User: The target is a glyoxalase/bleomycin resistance protein/dioxygenase from Sphingomonadales, and its partner is a 94-residue minibinder.

Target: MPIGGIESVVYGVDDLDVSARFYDDFGLKAVRRSDAEVVYRLDEGSRVVLRHAEDPSLPPRHYDGCGVRETFYGVDSREELAHYAERIGADRELRWSGDGDTIHFLADGGIPLGLRLWRRQPVVYAPDPVNAPDNVKRLNQHRRWRVRAVPKTINHVVWRVADIHACFAFFRDRLDFRMTDYQKDAGVFGRPAAAAQHHTVYFQKFDALPPFTQGFDHIAFGVEDIDEIYAGWNYMERRGHRNPLGGVGRHRIASALFCYFDAPCGGMAEYGADTDYLDDNWVPRVWEARFGGFMWTSRVLPFLPEELSWEVSLDQSALPQGAIPVKVRYPAEPAVDSHG

Starting binder: GREFTDKEFEKLEKIIKEYKEKIKKSKNKDKVIKKLAARMVKAAKKMDDESVQRLMKIVDKIFADDPDSFAKFFVFFMGLFFSADEAQLDKFIQ

Folding the sequences together gives this model.
Amino acid sequence: MPIGGIESVVYGVDDLDVSARFYDDFGLKAVRRSDAEVVYRLDEGSRVVLRHAEDPSLPPRHYDGCGVRETFYGVDSREELAHYAERIGADRELRWSGDGDTIHFLADGGIPLGLRLWRRQPVVYAPDPVNAPDNVKRLNQHRRWRVRAVPKTINHVVWRVADIHACFAFFRDRLDFRMTDYQKDAGVFGRPAAAAQHHTVYFQKFDALPPFTQGFDHIAFGVEDIDEIYAGWNYMERRGHRNPLGGVGRHRIASALFCYFDAPCGGMAEYGADTDYLDDNWVPRVWEARFGGFMWTSRVLPFLPEELSWEVSLDQSALPQGAIPVKVRYPAEPAVDSHG
Amino acid sequence: GREFTDKEFEKLEKIIKEYKEKIKKSKNKDKVIKKLAARMVKAAKKMDDESVQRLMKIVDKIFADDPDSFAKFFVFFMGLFFSADEAQLDKFIQ
């Protein structure tokens, strides 16, 4: 199988205990804790790994500060892993792990990546059904009581980069990614060809948005629904974690519900739910850079206009060359049990 | 935040117009636009919501003939409003 998702991310942090407390409160389940690392595993089988920033196992820094130092995408066959290794290794250094199950390399932009032999476990979401007049889904039953969020998937990683087009072209040409949306001169969203979720990577042009530095911006995790997001938000806020982006909201690009937290391990961590799922009939849209971020937020952002006029700036004629593939290696499957 | 007065908005409008002229003359327009955005964020953090809305309308009106600069201003303003503390804002203004 081609790349189907994120198998793991590896952080370099200054304080393991502070960083672990954040992800413990965030709702991840640790499967290993030691003086050298903390490992969390999600229901899909993906992992978040925390290591000290000076750990010699980490690749060279490509940005200042704490955050994700290496990202691993999963492939489920040795044949596909070998195929990617040949394609990537044609023009850059590539290192195999001792067990032969992982390759390590630098993407364009100096971003440390790996591919790892991995079989993603399907995630079954079971949100409480929603009642309506004349469409009763829950009779004589109450809603499930939630006290916190328990993320089940790693959805995407966001990078601030100097050249969004060169960075995305590597993912498109070497990793079989497709562009899903484009913010003109500001960002590129992408998904692996074998995944239907709207995006697993977003490249943001570093000088278009604060903090105006290159590096790791945030990681997003999947939860079931808006109730879980709000329960998670309340749990995190009671413990002093800062939400920088308007509370709970809905993005216009990808339609996802969101809630962000500043992470002491670097960047932000996001709860996400209800994202768009795409197949080969999807044509990327072009957004003016100021649009696309917010449909609504639980805390009103007074600098955002109420008018829908900012939507009319969508212009597909401004798509970068190669945004719509001529041929696809792995056409998207119909989304019967595909969760991204 | 508080309601800003008409006199305070007149002062801000003068500043915005001065920055528009600096942007026209600058070799590095983005740097000047970032300075304007930082200045407006510093003011906006003292404002109530209606005053922030009014400020954004004033900037939009002044930059009506330069929509590219307004779009950049808006993106810089939004990001700085979320992420920058007072020391960082002062650094951009310098």

Where do they meet?

Model: Mostly on the target's loops, around A208 to F212, E288 to F294 and L301 to L304. The binder's fourth helix supplies most contacts. All structures and binding outcomes here are computed, not measured.

User: Binder F77 rests against target F303. Does F to L at position 77 bring stronger binding than the starting baseline?

Model: No, predicted binding weakens, and the binder cannot be placed reliably. Leucine may be a poor substitute for ring-to-ring contact.

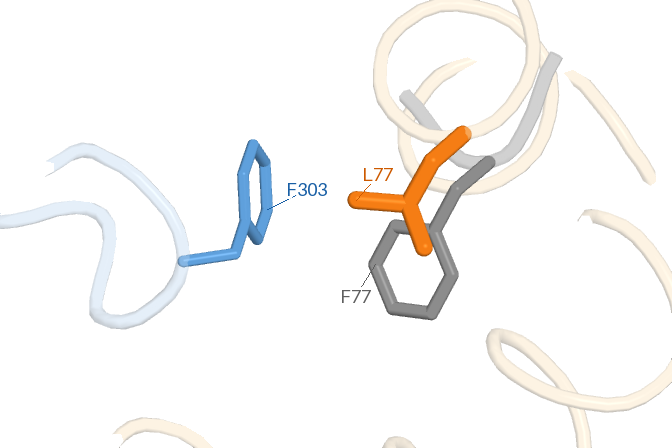
F to L at position 77 beside target F303, with the old side chain gray, the new orange and the target blue. Each close-up shows one of several predicted models, with close polar atoms joined by dashes; some don't hold up in repeat predictions, and the text doesn't count them.

User: Binder G79 grazes target P210. Is G to E at position 79 tighter, looser or the same?

Model: Far looser, by prediction, with no dependable bound arrangement. A charged side chain probably fits badly against this nonpolar loop.

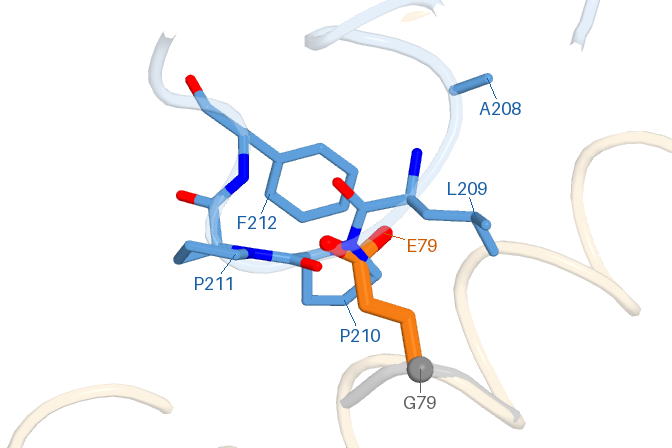
G to E at position 79, overlaid on the earlier pose, with target A208 to F212.

User: Binder F82 contacts target P244, L245, F294, L301 and F303, and its backbone hydrogen-bonds to R242. Binder F92 touches target F212. Does F to N at position 82, with F to W at position 92, enhance binding?

Model: No, it reduces predicted binding and leaves the placement uncertain. Losing F82's hydrophobic contacts is a plausible cause, though neither change is isolated.

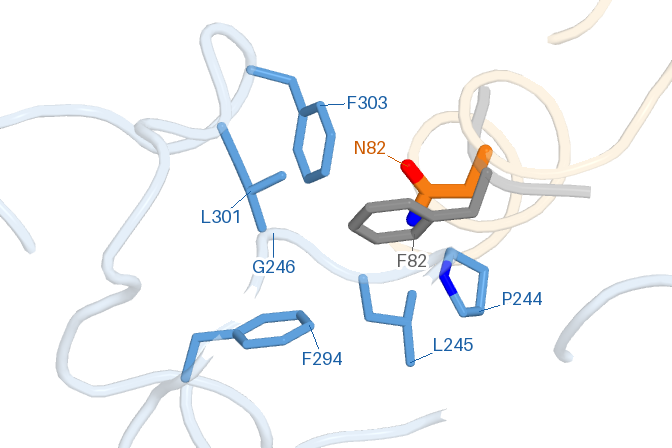
F to N at position 82 among target P244, L245, F294, L301 and F303.

User: Binder F81 lies against target F303. Would F to W at position 81 be expected to raise or lower binding?

Model: Raise it, most likely, and this becomes the baseline. W81 keeps target F303 and adds P302, suggesting that the larger ring covers more of the loop.

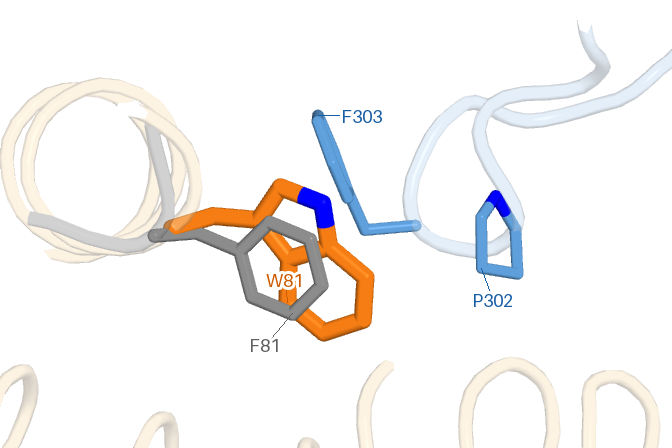
F to W at position 81 with target P302 and F303.

User: Binder A71 touches target E288. How does A to L at position 71 alter recognition?

Model: Modelled recognition worsens greatly. L71 reaches target E288 and R290, but binder F70 loses R290, and binder V75 loses A289 and R290. Leucine's nonpolar bulk may displace its neighbours at this charged patch.

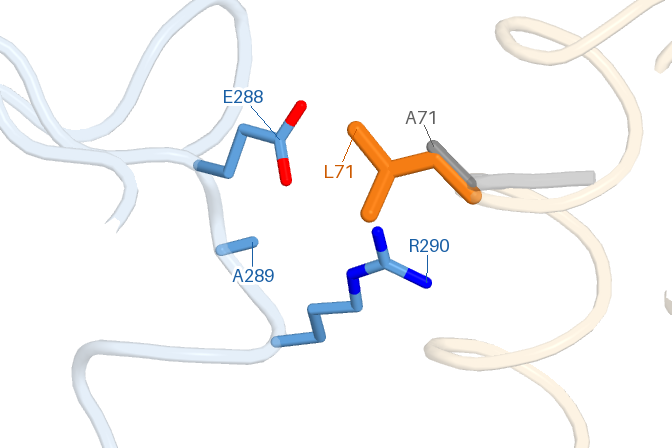
A to L at position 71 with target E288, A289 and R290.

User: On helix 3, binder V52 meets target P302 and F303. Does the variant with V to W at position 52 bind less well than the baseline?

Model: Yes, far less well in the prediction, and no convincing complex emerges. There is probably too little room for tryptophan.

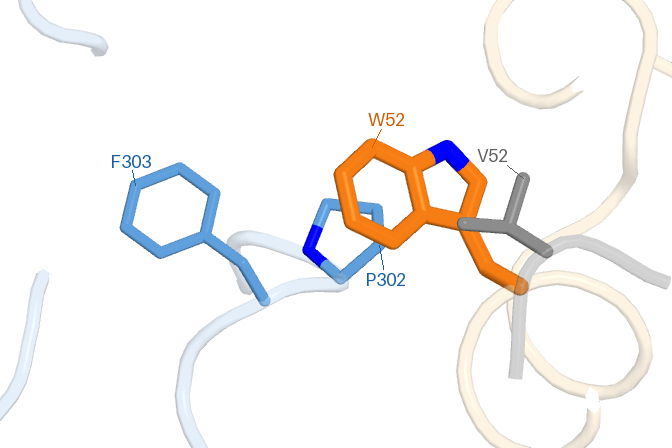
V to W at position 52 with target P302 and F303.

User: Binder V75 contacts target L209, A289 and R290. Does V to F at position 75 strengthen binding?

Model: No, predicted binding roughly matches the baseline, so valine stays. F75 trades target R290 for A186, perhaps an even exchange.

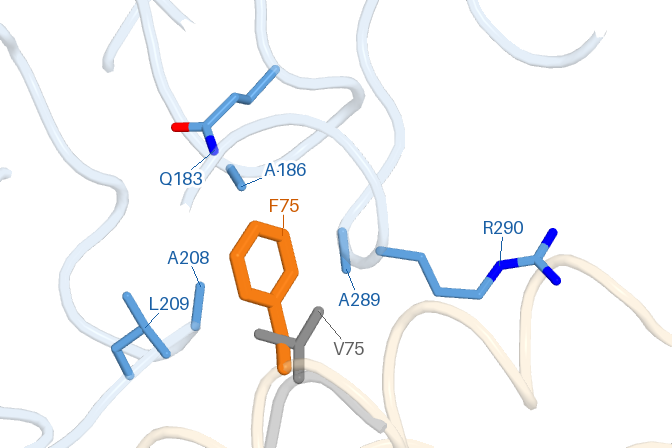
V to F at position 75 with target A186, L209, A289 and R290.

User: Binder A71 touches target E288, and F92, on binder helix 5, touches target F212. What is the verdict on A to N at position 71 plus F to L at position 92?

Model: Predicted binding is tighter, and both changes join the baseline. N71 only brushes target E288 and R290, as L92 does F212, so the contacts don't explain the gain. Asparagine may suit the polar surroundings, but neither change can be credited alone.

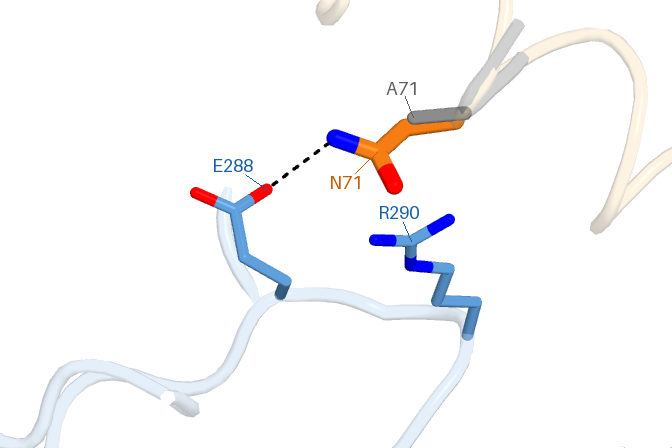
A to N at position 71 with target E288 and R290.

User: Binder K34, on helix 2, leans on target F212, and binder F77 on F303. Does K to R at position 34, with F to W at position 77, enhance binding?

Model: No, it reduces computed binding. Both contacts persist, R34 hydrogen-bonds to target D207's backbone, and binder L92 settles against F212. However, binder M56 loses F303, F76 loses F212, and V75 swaps L209 for A186. The bulkier pair may shift the helices.

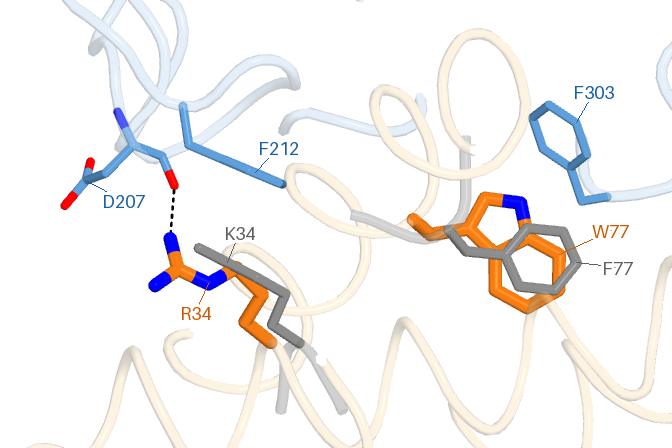
K to R at position 34 and F to W at position 77 with target D207, F212 and F303.

User: Binder V75 now contacts target A208, L209 and A289, while binder G79 skims L209 and P210. Would V to S at position 75 plus G to L at position 79 raise or lower binding?

Model: The pair is expected to lower it sharply, and the binder's position becomes unclear. Serine may give up nonpolar contact, while leucine, like glutamate earlier, may crowd the space glycine leaves.

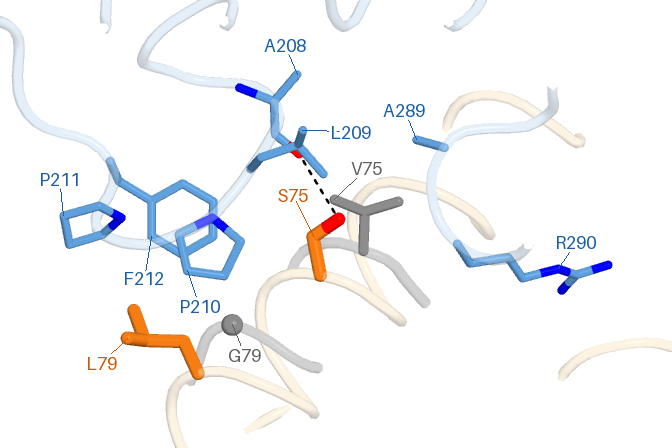
V to S at position 75 and G to L at position 79 with target A208 to F212, A289 and R290.

User: Binder F70 lies along target R290. How does F to Y at position 70 affect recognition?

Model: Modelled recognition is essentially unchanged, and the baseline stands. Y70 keeps that contact, its hydroxyl apparently adding little.

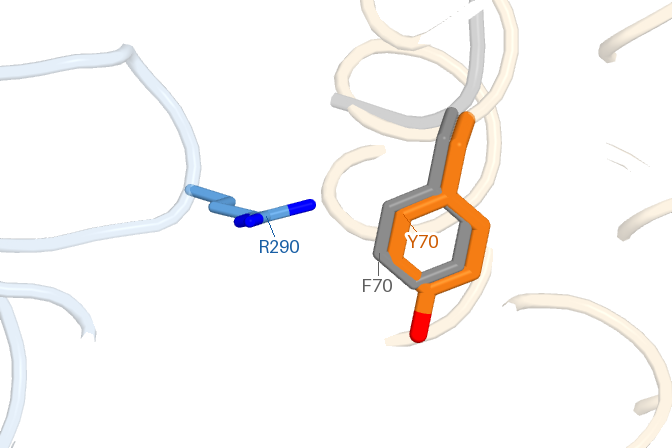
F to Y at position 70 with target R290.

User: Binder K34 touches target F212, and binder Q53 just reaches P302. With K to V at position 34 and Q to R at position 53, does the design bind less well?

Model: No, about as well by prediction, and neither is kept. V34 still meets F212, R53 grazes target V300 and P302, and binder D68 nears the similarly charged target E288. Both changed positions seem peripheral.

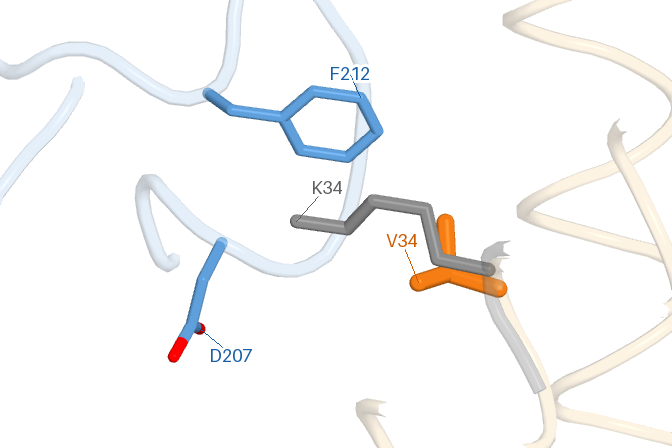
K to V at position 34 with target D207 and F212.

User: Binder F70 and F77 contact target R290 and F303 respectively. Does a trial of F to L at position 70 and F to E at position 77 give stronger binding?

Model: No, predicted binding weakens greatly. L70 scarcely reaches R290, E77 remains against F303, and binder F74 loses target F303 and L304. New contacts with target D207, K184 and A186 don't compensate. Charge against a hydrophobic ring is probably costly, though either change could contribute.

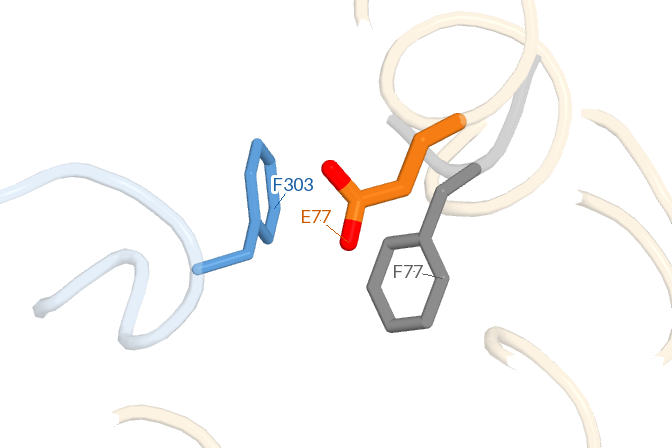
F to E at position 77 with target F303.

User: Binder D49, on helix 3, touches target P302. Is D to I at position 49 tighter, looser or the same?

Model: About the same, as computed, so aspartate stays. I49 adds target V300, while binder N71 gains K184 and V75 gains A186. Extra contacts need not improve a design.

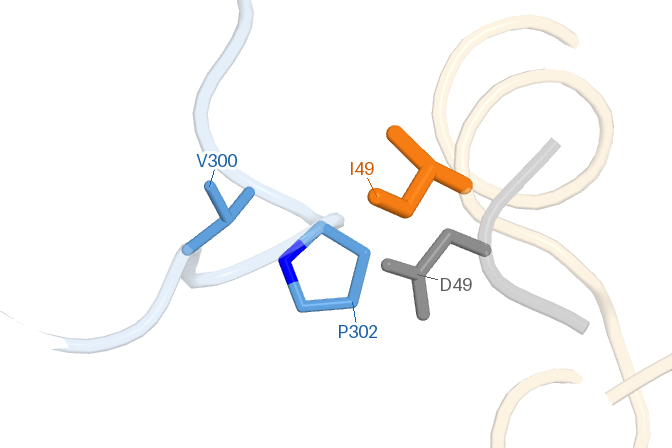
D to I at position 49 with target V300 and P302.

User: Binder S83, on helix 4, lightly touches target P210. Does S to F at position 83 enhance binding?

Model: Yes, it enhances predicted binding and enters the baseline. F83 nestles among target P210, P244, L245 and M268, although binder V75 loses A289. The ring likely fills a hydrophobic hollow that serine leaves empty.

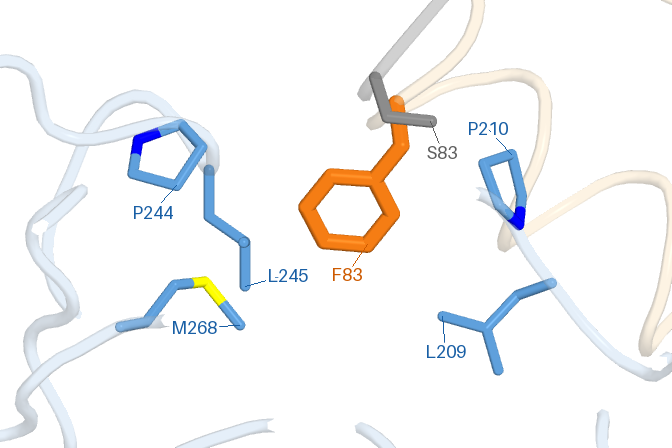
S to F at position 83 with target P210, P244, L245 and M268.

User: Binder M56 touches target F303, and binder D68 now forms a salt bridge with target K184. Would M to H at position 56 plus D to Q at position 68 raise or lower binding?

Model: Lower it, the prediction says. H56 keeps F303, but Q68 has no stable partner, and binder D60's salt bridge to target R290 also disappears. Those losses may outweigh binder N71's new hydrogen bond to R290 and V75's renewed contacts with A289 and R290, though histidine could also matter.

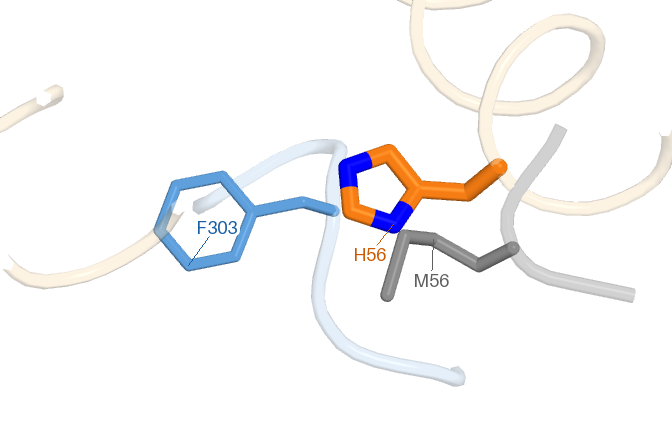
M to H at position 56 with target F303.

User: Which design is best overall, and what does this target want?

Model: The best carries N71, W81, F83 and L92, and is predicted to bind far better than the start.

Its sequence: GREFTDKEFEKLEKIIKEYKEKIKKSKNKDKVIKKLAARMVKAAKKMDDESVQRLMKIVDKIFADDPDSFNKFFVFFMGLWFFADEAQLDKLIQ

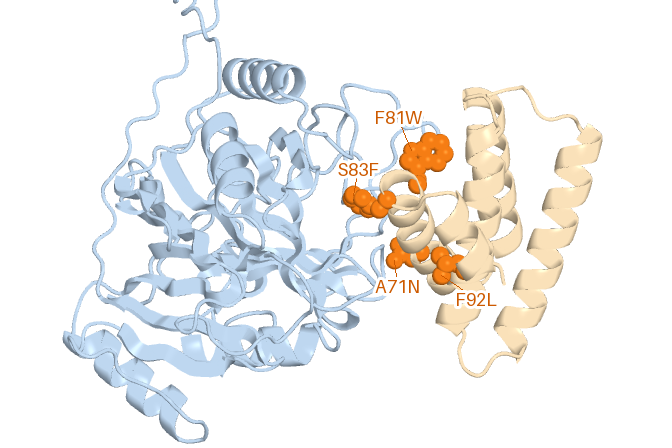
The final complex, with the target pale blue, the binder pale orange and side chains that differ from the start as orange spheres.

The predictions favor a hydrophobic, largely aromatic face on binder helix 4. Binder F74, F77, M78, W81 and F82 gather around target F303, supported by V52 and M56 from helix 3. Binder L80 covers target P210 and F212, while F83 reaches P244, L245 and M268. Large rings at 81 and 83 are the individually supported gains, and phenylalanine fares best of the residues tried at 77.

At the rim, they favor polar partners: binder D60 and D68 opposite target R290 and K184, and binder N71 hydrogen-bonding to target D185 and the backbones of K184 and A289. Binder positions 34, 49 and 53 show some tolerance, as do 70 for tyrosine and 75 for phenylalanine.

They disfavor replacing glycine at 79, or placing tryptophan at 52 or leucine at 71. Polar replacements at 56, 75, 77 and 82 also look risky, though that evidence comes only from paired changes.